# A nanobody against a Clostridium helix-turn-helix protein

The surface this nanobody covers on its target, a helix-turn-helix domain-containing protein from Clostridium, is a largely polar helix, the loop leading into it, and a few residues nearby.

Target sequence: MEDYLLSVSDVAKRLDISRNQTYELINRGLIKTLKFKSLKVRNSEINRFLSEYEGKDLSDLDNIRNLDLI

Starting nanobody: QVQLAETGGGLVQPGGARTLSCAASESISGIYDLGWYRQAPGKPRELVAEITTDGETKYGDSLKGRFTISRDNAANTVNLQMNNLAPEDTALYYCNALRESDYGGTNYWGQGTQVTVSS

In silico complex, binder last:
Amino acid sequence: MEDYLLSVSDVAKRLDISRNQTYELINRGLIKTLKFKSLKVRNSEINRFLSEYEGKDLSDLDNIRNLDLI
Amino acid sequence: QVQLAETGGGLVQPGGARTLSCAASESISGIYDLGWYRQAPGKPRELVAEITTDGETKYGDSLKGRFTISRDNAANTVNLQMNNLAPEDTALYYCNALRESDYGGTNYWGQGTQVTVSS
């Protein structure tokens, strides 16, 4: 399993969300970062985030709930 | 800290058009990614459009190409052209500015302008 670093812009594109929304995830600590000259996110951290939140509704980060598929 | 002021909201008939404008209190050129978000009652705020400092755009998935974001760096404004409006577009529309730094990112928000599409 190969690990590598993504910029915040790379994370936004990978998650198919805006850069604003990406920073909301980071600022709440849902996605952990590293700081060199700028913020970076490990590929493995993205995979951990996706695994941990599979089946969750993330449309409201102040009220994360299980998806309620009727 | 930048202050944002939205204008252009109001009541519009189905199928109508409207342009929202957001004035920034300081220069936006090369500094801020800009965007529009909306929130209907009882729903979370959702992306309408984002335009980066480099002019790249991203739109919310449900807009079907009806909305266009543009920035005017000389006027310090970001605009949202909305066409073929429908009742589901009724929401409070917020202007957003993101200032990215090497330490993180800060989002700034306007007070919002209401767009109401009558049925």
């Amino acid at each position: 399993m190969e690990d590598y670093l993504l910029s915040v812009s790379d994370v936004a594109k990978r998650l198919d969300i805006s850069r604003n929304q990406t920073y909301e995830l980071i600022n709440r600590g849902l996605i952990k970062t590293l700081k060199f000259k700028s913020l970076k996110v490990r590929n493995s951290e993205i995979n951990r985030f996706l695994s941990e939140y599979e089946g969750k509704d993330l449309s409201d980060l102040d009220n994360i709930r299980n998806l309620d598929l009727i | 800290q930048v202050q944002l002021a939205e204008t252009g909201g109001g009541l519009v008939q189905p199928g109508g058009a409207r342009t929202l404008s957001c004035a920034a209190s300081e220069s936006i050129s090369g500094i801020y990614d800009l965007g529009w978000y909306r929130q209907a009652p009882g729903k979370p705020r959702e992306l309408v459009a984002e335009i980066t400092t480099d002019g790249e755009t991203k739109y919310g998935d449900s807009l079907k190409g009806r909305f266009t974001i543009s920035r005017d760096n000389a006027a310090n404004t970001v605009n949202l052209q909305m066409n073929n409006l429908a009742p589901e577009d009724t929401a409070l529309y917020y202007c957003n500015a993101l200032r990215e730094s090497d330490y993180g990112g800060t989002n700034y928000w306007g007070q919002g302008t209401q767009v109401t599409v009558s049925s």

Numbering runs sequentially along each chain, with no antibody scheme. All structures and outcomes here come from computation, and no affinity has been measured.

On the target, the helix presents R19, N20, Y23, E24 and N27, and the preceding loop presents D16, I17 and S18. The nanobody's CDR2 lies against that loop, its CDR3 runs along the helix and reaches target K35, and its CDR1 meets target R19. Framework residues also take part: Y37 hydrogen-bonds to target S18, and P44 rests against target S59 and D60.

Every mutation is in the nanobody. Each variant is built on the best design so far, and its mutations are kept only if it is predicted to bind better.

1. The first mutation is L98F in CDR3, where the leucine lies against target R19 and Y23. If we introduce it, the prediction is far looser binding. The model finds no reliable placement for the nanobody, so there are no new contacts to inspect. A rigid ring may be too large for the space between these target side chains.

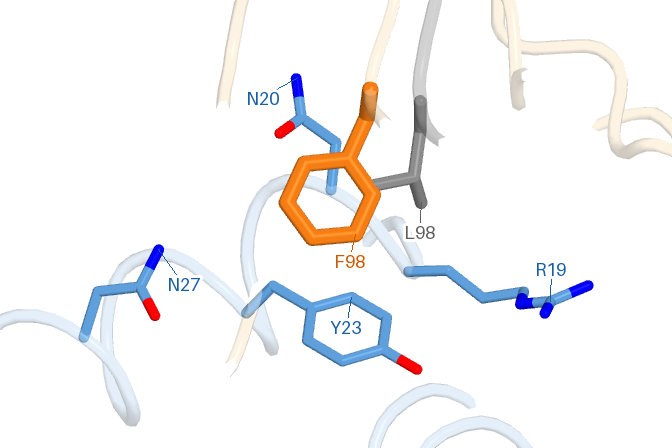
L98F near target R19, N20, Y23 and N27, with the old side chain gray, the new one orange and target residues blue. Only one of the repeated predictions is pictured each time, with dashes for its possible hydrogen bonds; the text counts only contacts that most of the models share.

2. This variant combines K58Y and N107S. K58 in CDR2 touches target D16 and I17 and forms a salt bridge with D16, while N107 in CDR3 hydrogen-bonds to target N20 and E24. The pair is expected to strengthen the complex, and it becomes the best design so far. Y58 trades the salt bridge for hydrogen bonds to D16 and the backbone of D16 and I17, and also touches S18. The shorter S107 bonds only to N20. Nanobody L98 now touches N20 too, while nanobody N96 loses its hydrogen bond there. This comparison cannot tell us which mutation helps.

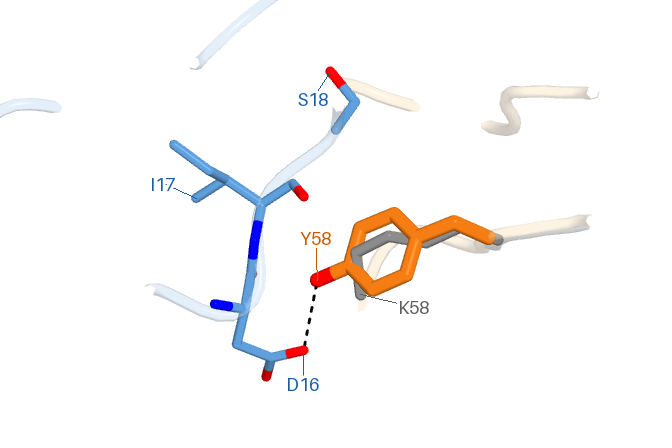
K58Y beside target D16, I17 and S18.

3. Next come D33Q and E100Y. D33 in CDR1 and E100 in CDR3 each form a salt bridge with target R19, and E100 also hydrogen-bonds to target Y23. Relative to the best design so far, this variant probably binds far worse. No dependable pose emerges. Removing both of the arginine's salt-bridge partners is a plausible cause, though we cannot divide the blame.

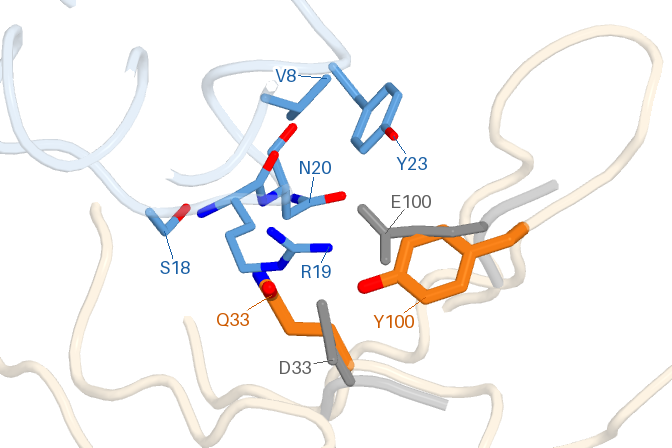
E100Y and D33Q laid onto the earlier design's pose, near target R19, N20 and Y23.

4. D33G alone removes the side chain that pairs with target R19. If we make this mutation, we see much looser predicted binding, and the model cannot settle on a complex. E100 is still present, so one acidic partner for R19 appears insufficient, although glycine may also make CDR1 more flexible.

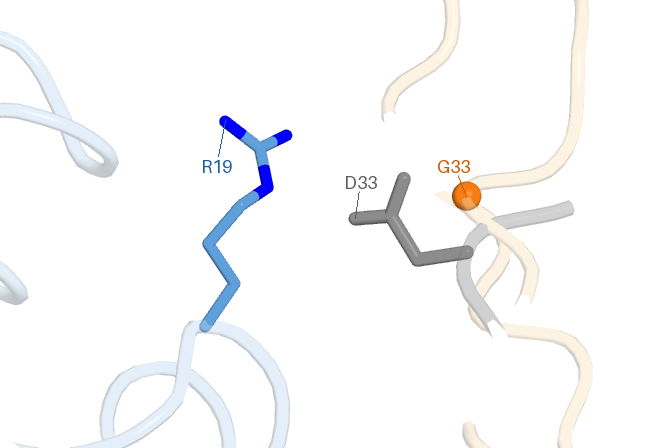
D33G beside target R19.

5. L98F returns, now alongside Y58 and S107, where the leucine touches target R19, N20 and Y23. It is expected to weaken the complex greatly. This time there is a pose to read: F98 touches N20 and Y23 but no longer R19. Nanobody E50 and N96 gain hydrogen bonds, while Y37 loses its bond to target S18 and its packing against N20, and P44 leaves target S59. The ring seems to disturb how the framework sits.

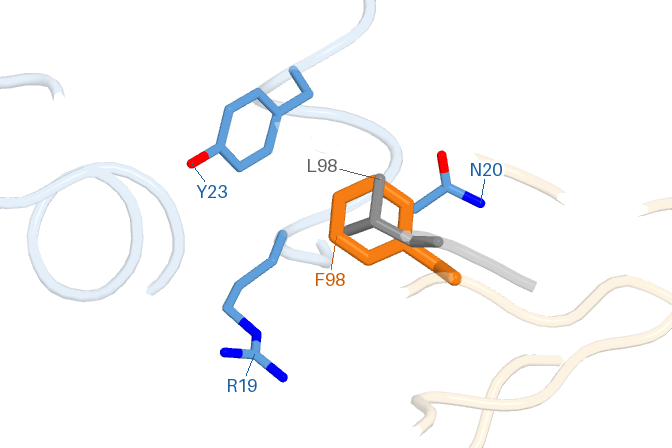
L98F among target R19, N20 and Y23.

6. N96D and Y103I both alter CDR3, where N96 only grazes target N20 and Y103 lies against target K35. Compared with the best design so far, the variant probably binds far worse. The pose shifts: D96 still just brushes N20, and I103 lightly meets target I26 and L39 instead of K35. Nanobody E100 gains contact with L39, but Y37 and P44 lose contacts. Either the added charge or the missing ring could be responsible.

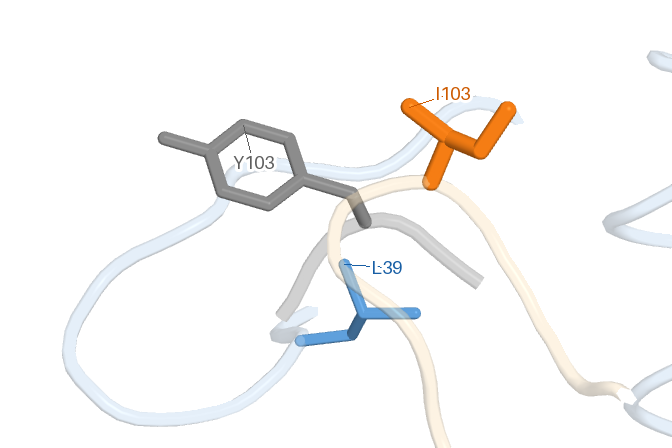
Y103I near target L39, with the old binder laid onto the new pose.

7. Here N96H accompanies L98I, replacing an asparagine at the edge of target N20 and the leucine against R19, N20 and Y23. With both in place, we see looser predicted binding. H96 packs against N20, while I98 keeps N20 and Y23 but misses R19. Nanobody D33 and E100 add contacts, yet Y37 loses its hold on N20 and P44 leaves target S59. The larger histidine or the differently branched isoleucine may nudge the framework away.

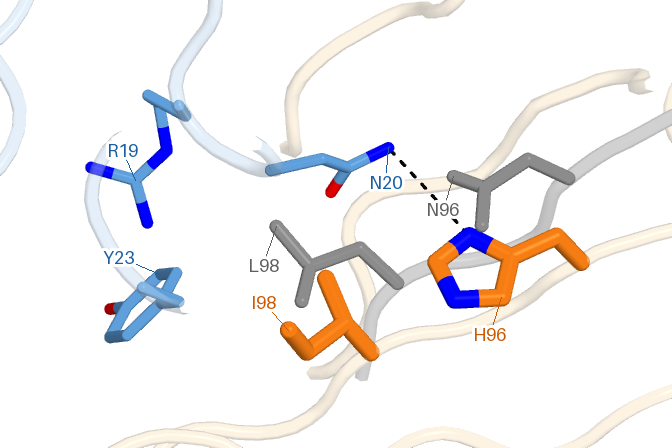
L98I and N96H near target R19, N20 and Y23.

8. G104M adds a side chain to a CDR3 glycine that lightly brushes target Y23 and L39. The mutation is expected to weaken the complex severely, and no trustworthy pose results. Hydrophobic neighbours might seem to suit methionine, but the loop may lack room or need a backbone shape that glycine adopts easily.

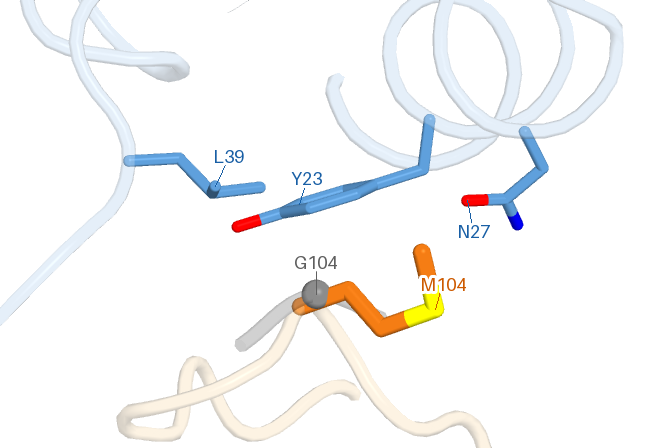
G104M near target Y23, N27 and L39.

9. G105W changes the next glycine, whose backbone hydrogen-bonds to target N27. Relative to the best design so far, it probably binds far worse. The model cannot place this nanobody reliably. A backbone bond requires the loop to approach the helix closely, and tryptophan may prevent that.

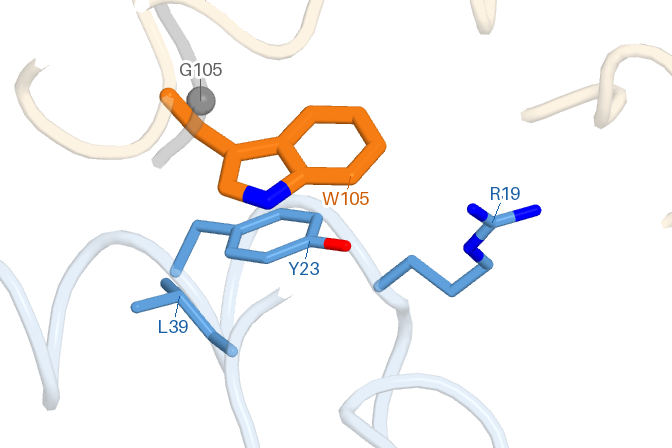
G105W near target R19, Y23 and L39.

10. S107T adds a methyl group to the serine that hydrogen-bonds to target N20. If we introduce it, the model predicts far looser binding. T107 keeps a hydroxyl but hardly reaches N20. Nanobody N96 bonds to N20 instead, and D33 and T52 pack against target R19, while Y37 loses its bond to S18 and P44 leaves S59 and D60. The branch probably keeps the hydroxyl from sitting where serine's does.

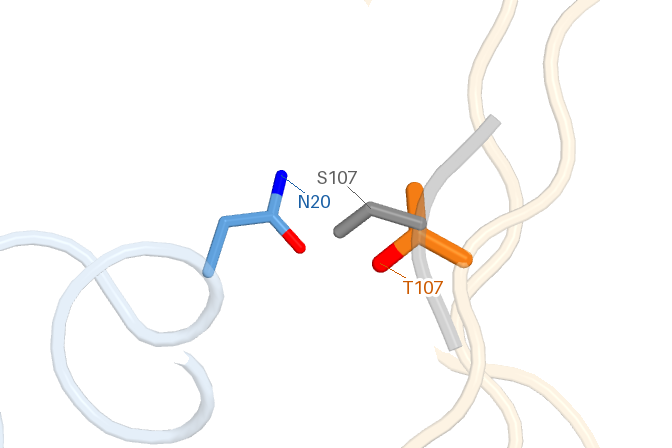
S107T beside target N20.

11. This variant pairs D33E with E50Q. D33 forms a salt bridge with target R19, and E50 in CDR2 hydrogen-bonds to the backbone of R19 and N20. Together the mutations are expected to weaken the complex greatly, and no convincing pose appears. The exposed backbone NH groups at the start of a helix suit a negative charge, which Q50 lacks, and E33 may be too long. Neither explanation is tested separately.

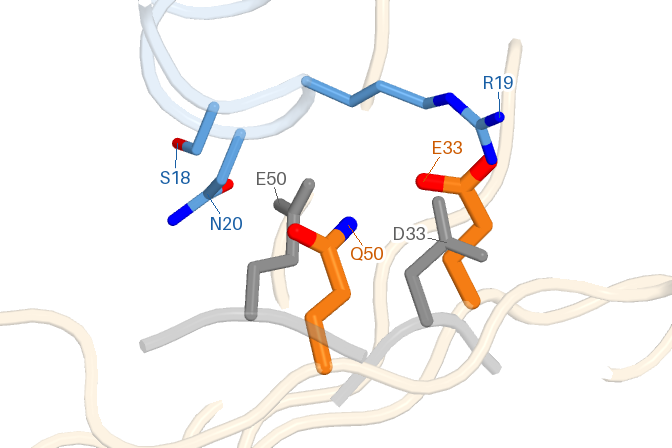
E50Q and D33E near target S18, R19 and N20.

12. G105F puts a phenyl ring on the residue whose backbone bonds to target N27. Against the best design so far, it probably binds far worse. As with tryptophan, the placement is unreliable, suggesting that even a single ring is more than this stretch of loop accommodates.

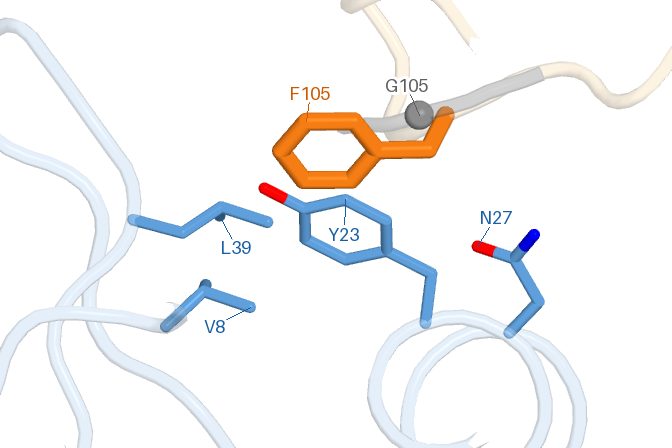
G105F near target Y23, N27 and L39.

13. Y58K restores lysine in place of the tyrosine that hydrogen-bonds to target D16 and I17 and touches S18. If we introduce it, we see tighter predicted binding, and this becomes the best design so far. K58 recovers the salt bridge with D16, bonds to its backbone and packs against D16 and I17. Charge pairing seems worth more here than the ring's broader contact, perhaps because nanobody D61 also sits near D16. Only N107S now separates this design from the start, which points to serine as the source of the gain in variant 2.

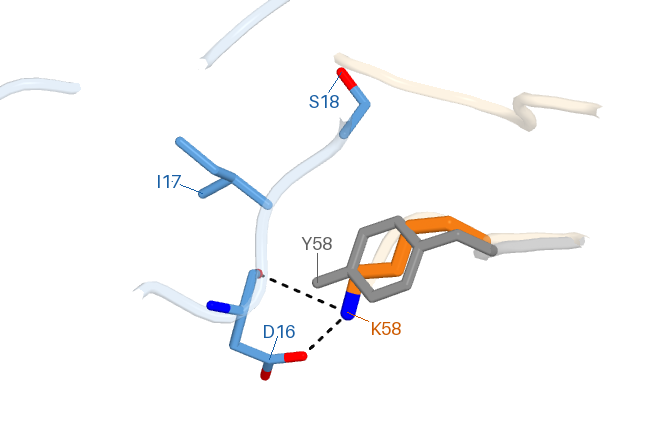
Y58K beside target D16, I17 and S18.

14. L98Y replaces the leucine lying against target R19, N20 and Y23. The mutation is expected to weaken the complex greatly, and the model offers no credible pose. Together with both phenylalanine variants, this suggests that the site suits leucine's shape better than an aromatic ring.

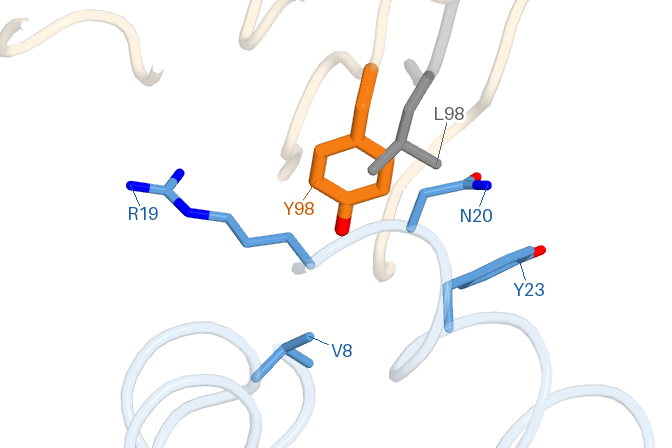
L98Y near target R19, N20 and Y23.

15. G105N tries a modest polar side chain where the backbone bonds to target N27. Relative to the best design so far, it probably binds far worse. N105 does hydrogen-bond to N27 and packs against Y23, while nanobody D102 gains a backbone bond to target K35 and Y103 loses its packing there. These contacts do not explain so large a loss. The loop may depend on glycine's backbone freedom as well as its size.

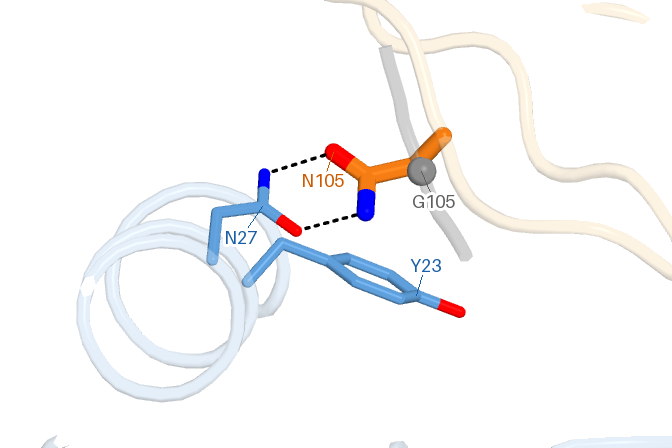
G105N beside target Y23 and N27.

16. L98Q and S107Y change two neighbours of target N20: the leucine that also touches R19 and Y23, and the serine that hydrogen-bonds to N20. With both, we see far looser predicted binding and no well-defined complex. Glutamine makes a greasy contact polar, and tyrosine adds bulk where even threonine fares poorly, so either could suffice.

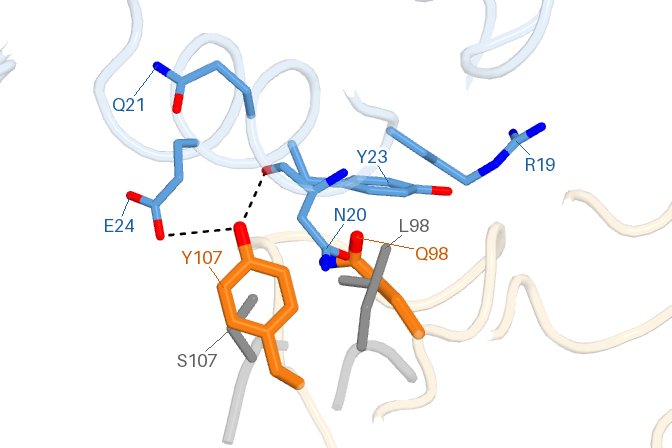
L98Q and S107Y near target R19, N20, Y23 and E24.

17. Now E100L is combined with D102Y. E100 pairs with target R19 and hydrogen-bonds to Y23, while D102 in CDR3 only skims target K35, K37 and L39. The pair is expected to weaken the complex substantially. L100 still packs against Y23, Y102 packs against K35, and nanobody T52 gains contact with R19. The lost salt bridge and hydrogen bond are the likeliest cause, though removing an acid near two lysines may contribute.

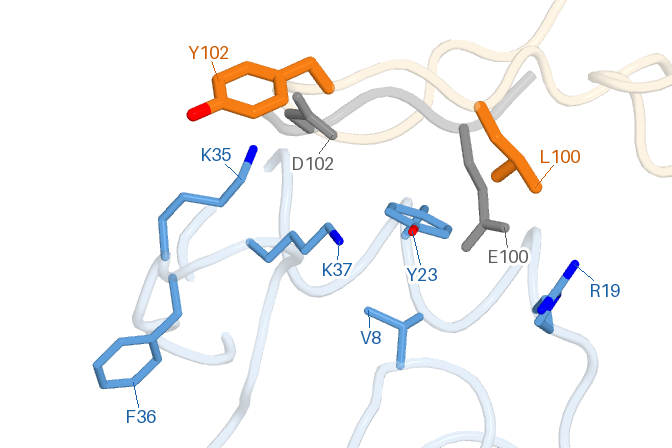
E100L and D102Y near target R19, Y23, K35 and K37.

18. D102E and Y103K alter the aspartate on the fringe of target K35, K37 and L39 and the tyrosine resting against K35. Relative to the best design so far, the variant probably binds about the same, so it is not kept. The longer E102 forms a salt bridge with K35, while K103 makes no lasting target contact. One contact with K35 may simply substitute for the other.

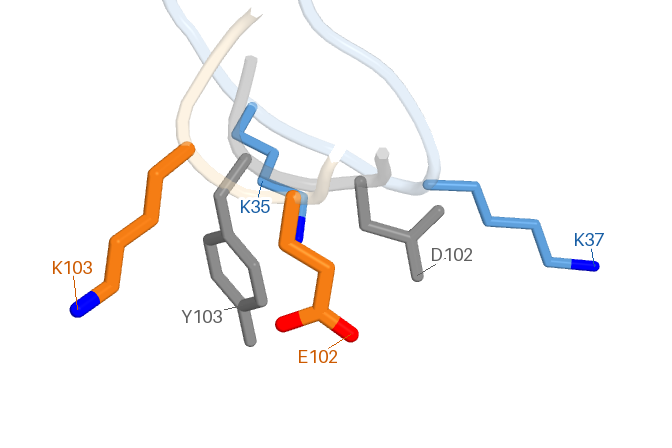
D102E and Y103K near target K35 and K37.

19. D33S and G105K replace the aspartate paired with target R19 and the glycine whose backbone bonds to N27. If we introduce both, the prediction is far looser binding, with no reliable pose. Both positions have already proved sensitive to single mutations, so the lost charge and the long new side chain may each contribute.

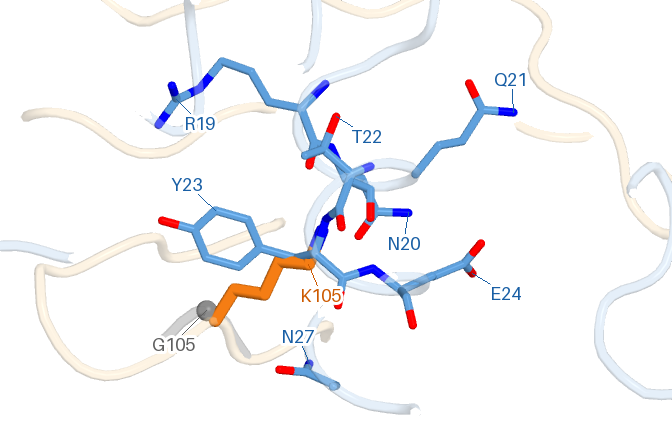
G105K laid onto the earlier design's pose, near target Y23, E24 and N27.

The best design overall is variant 13, with the sequence: QVQLAETGGGLVQPGGARTLSCAASESISGIYDLGWYRQAPGKPRELVAEITTDGETKYGDSLKGRFTISRDNAANTVNLQMNNLAPEDTALYYCNALRESDYGGTSYWGQGTQVTVSS

It differs from the start only by N107S, yet it is predicted to bind far better, with a confidently modelled interface. The serine gives up asparagine's bond to target E24 and keeps one to N20. Nanobody L98 now touches N20, and Y37 hydrogen-bonds to it and reaches Q21. The smaller side chain plausibly lets the nanobody settle more closely around the helix.

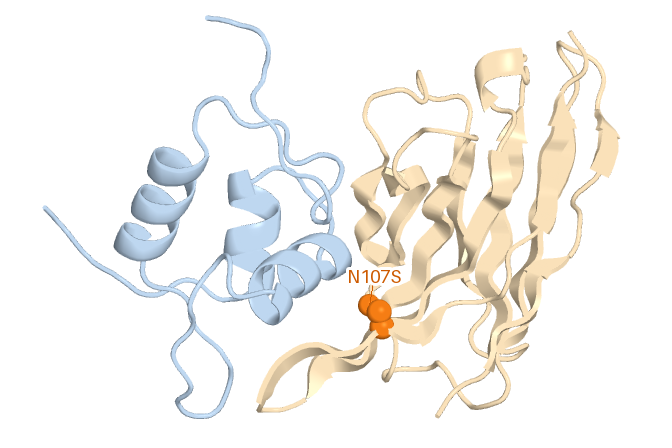
The final complex, with the target pale blue, the binder pale orange and the side chain that differs from the start as orange spheres.

What this target wants from a binder, as the predictions see it, is matched charges and a close fit around R19, N20 and Y23. They favor acids at nanobody positions 33 and 100 to pair with target R19, with the evidence clearest for D33. They also support keeping E50 against the start of the helix, although it is only changed together with another residue. Facing target D16, they prefer K58 to tyrosine.

Against the helix, the predictions favor leucine at 98, a small unbranched serine at 107 for target N20, and glycines at 104 and 105, the latter bonding to target N27 through its backbone. Positions 102 and 103 appear more negotiable, perhaps provided one still engages target K35. The changes to avoid are rings at 98, side chains on either glycine, extra bulk at 107, loss of the acids around R19, and mutations that pull framework Y37 and P44 away from the target.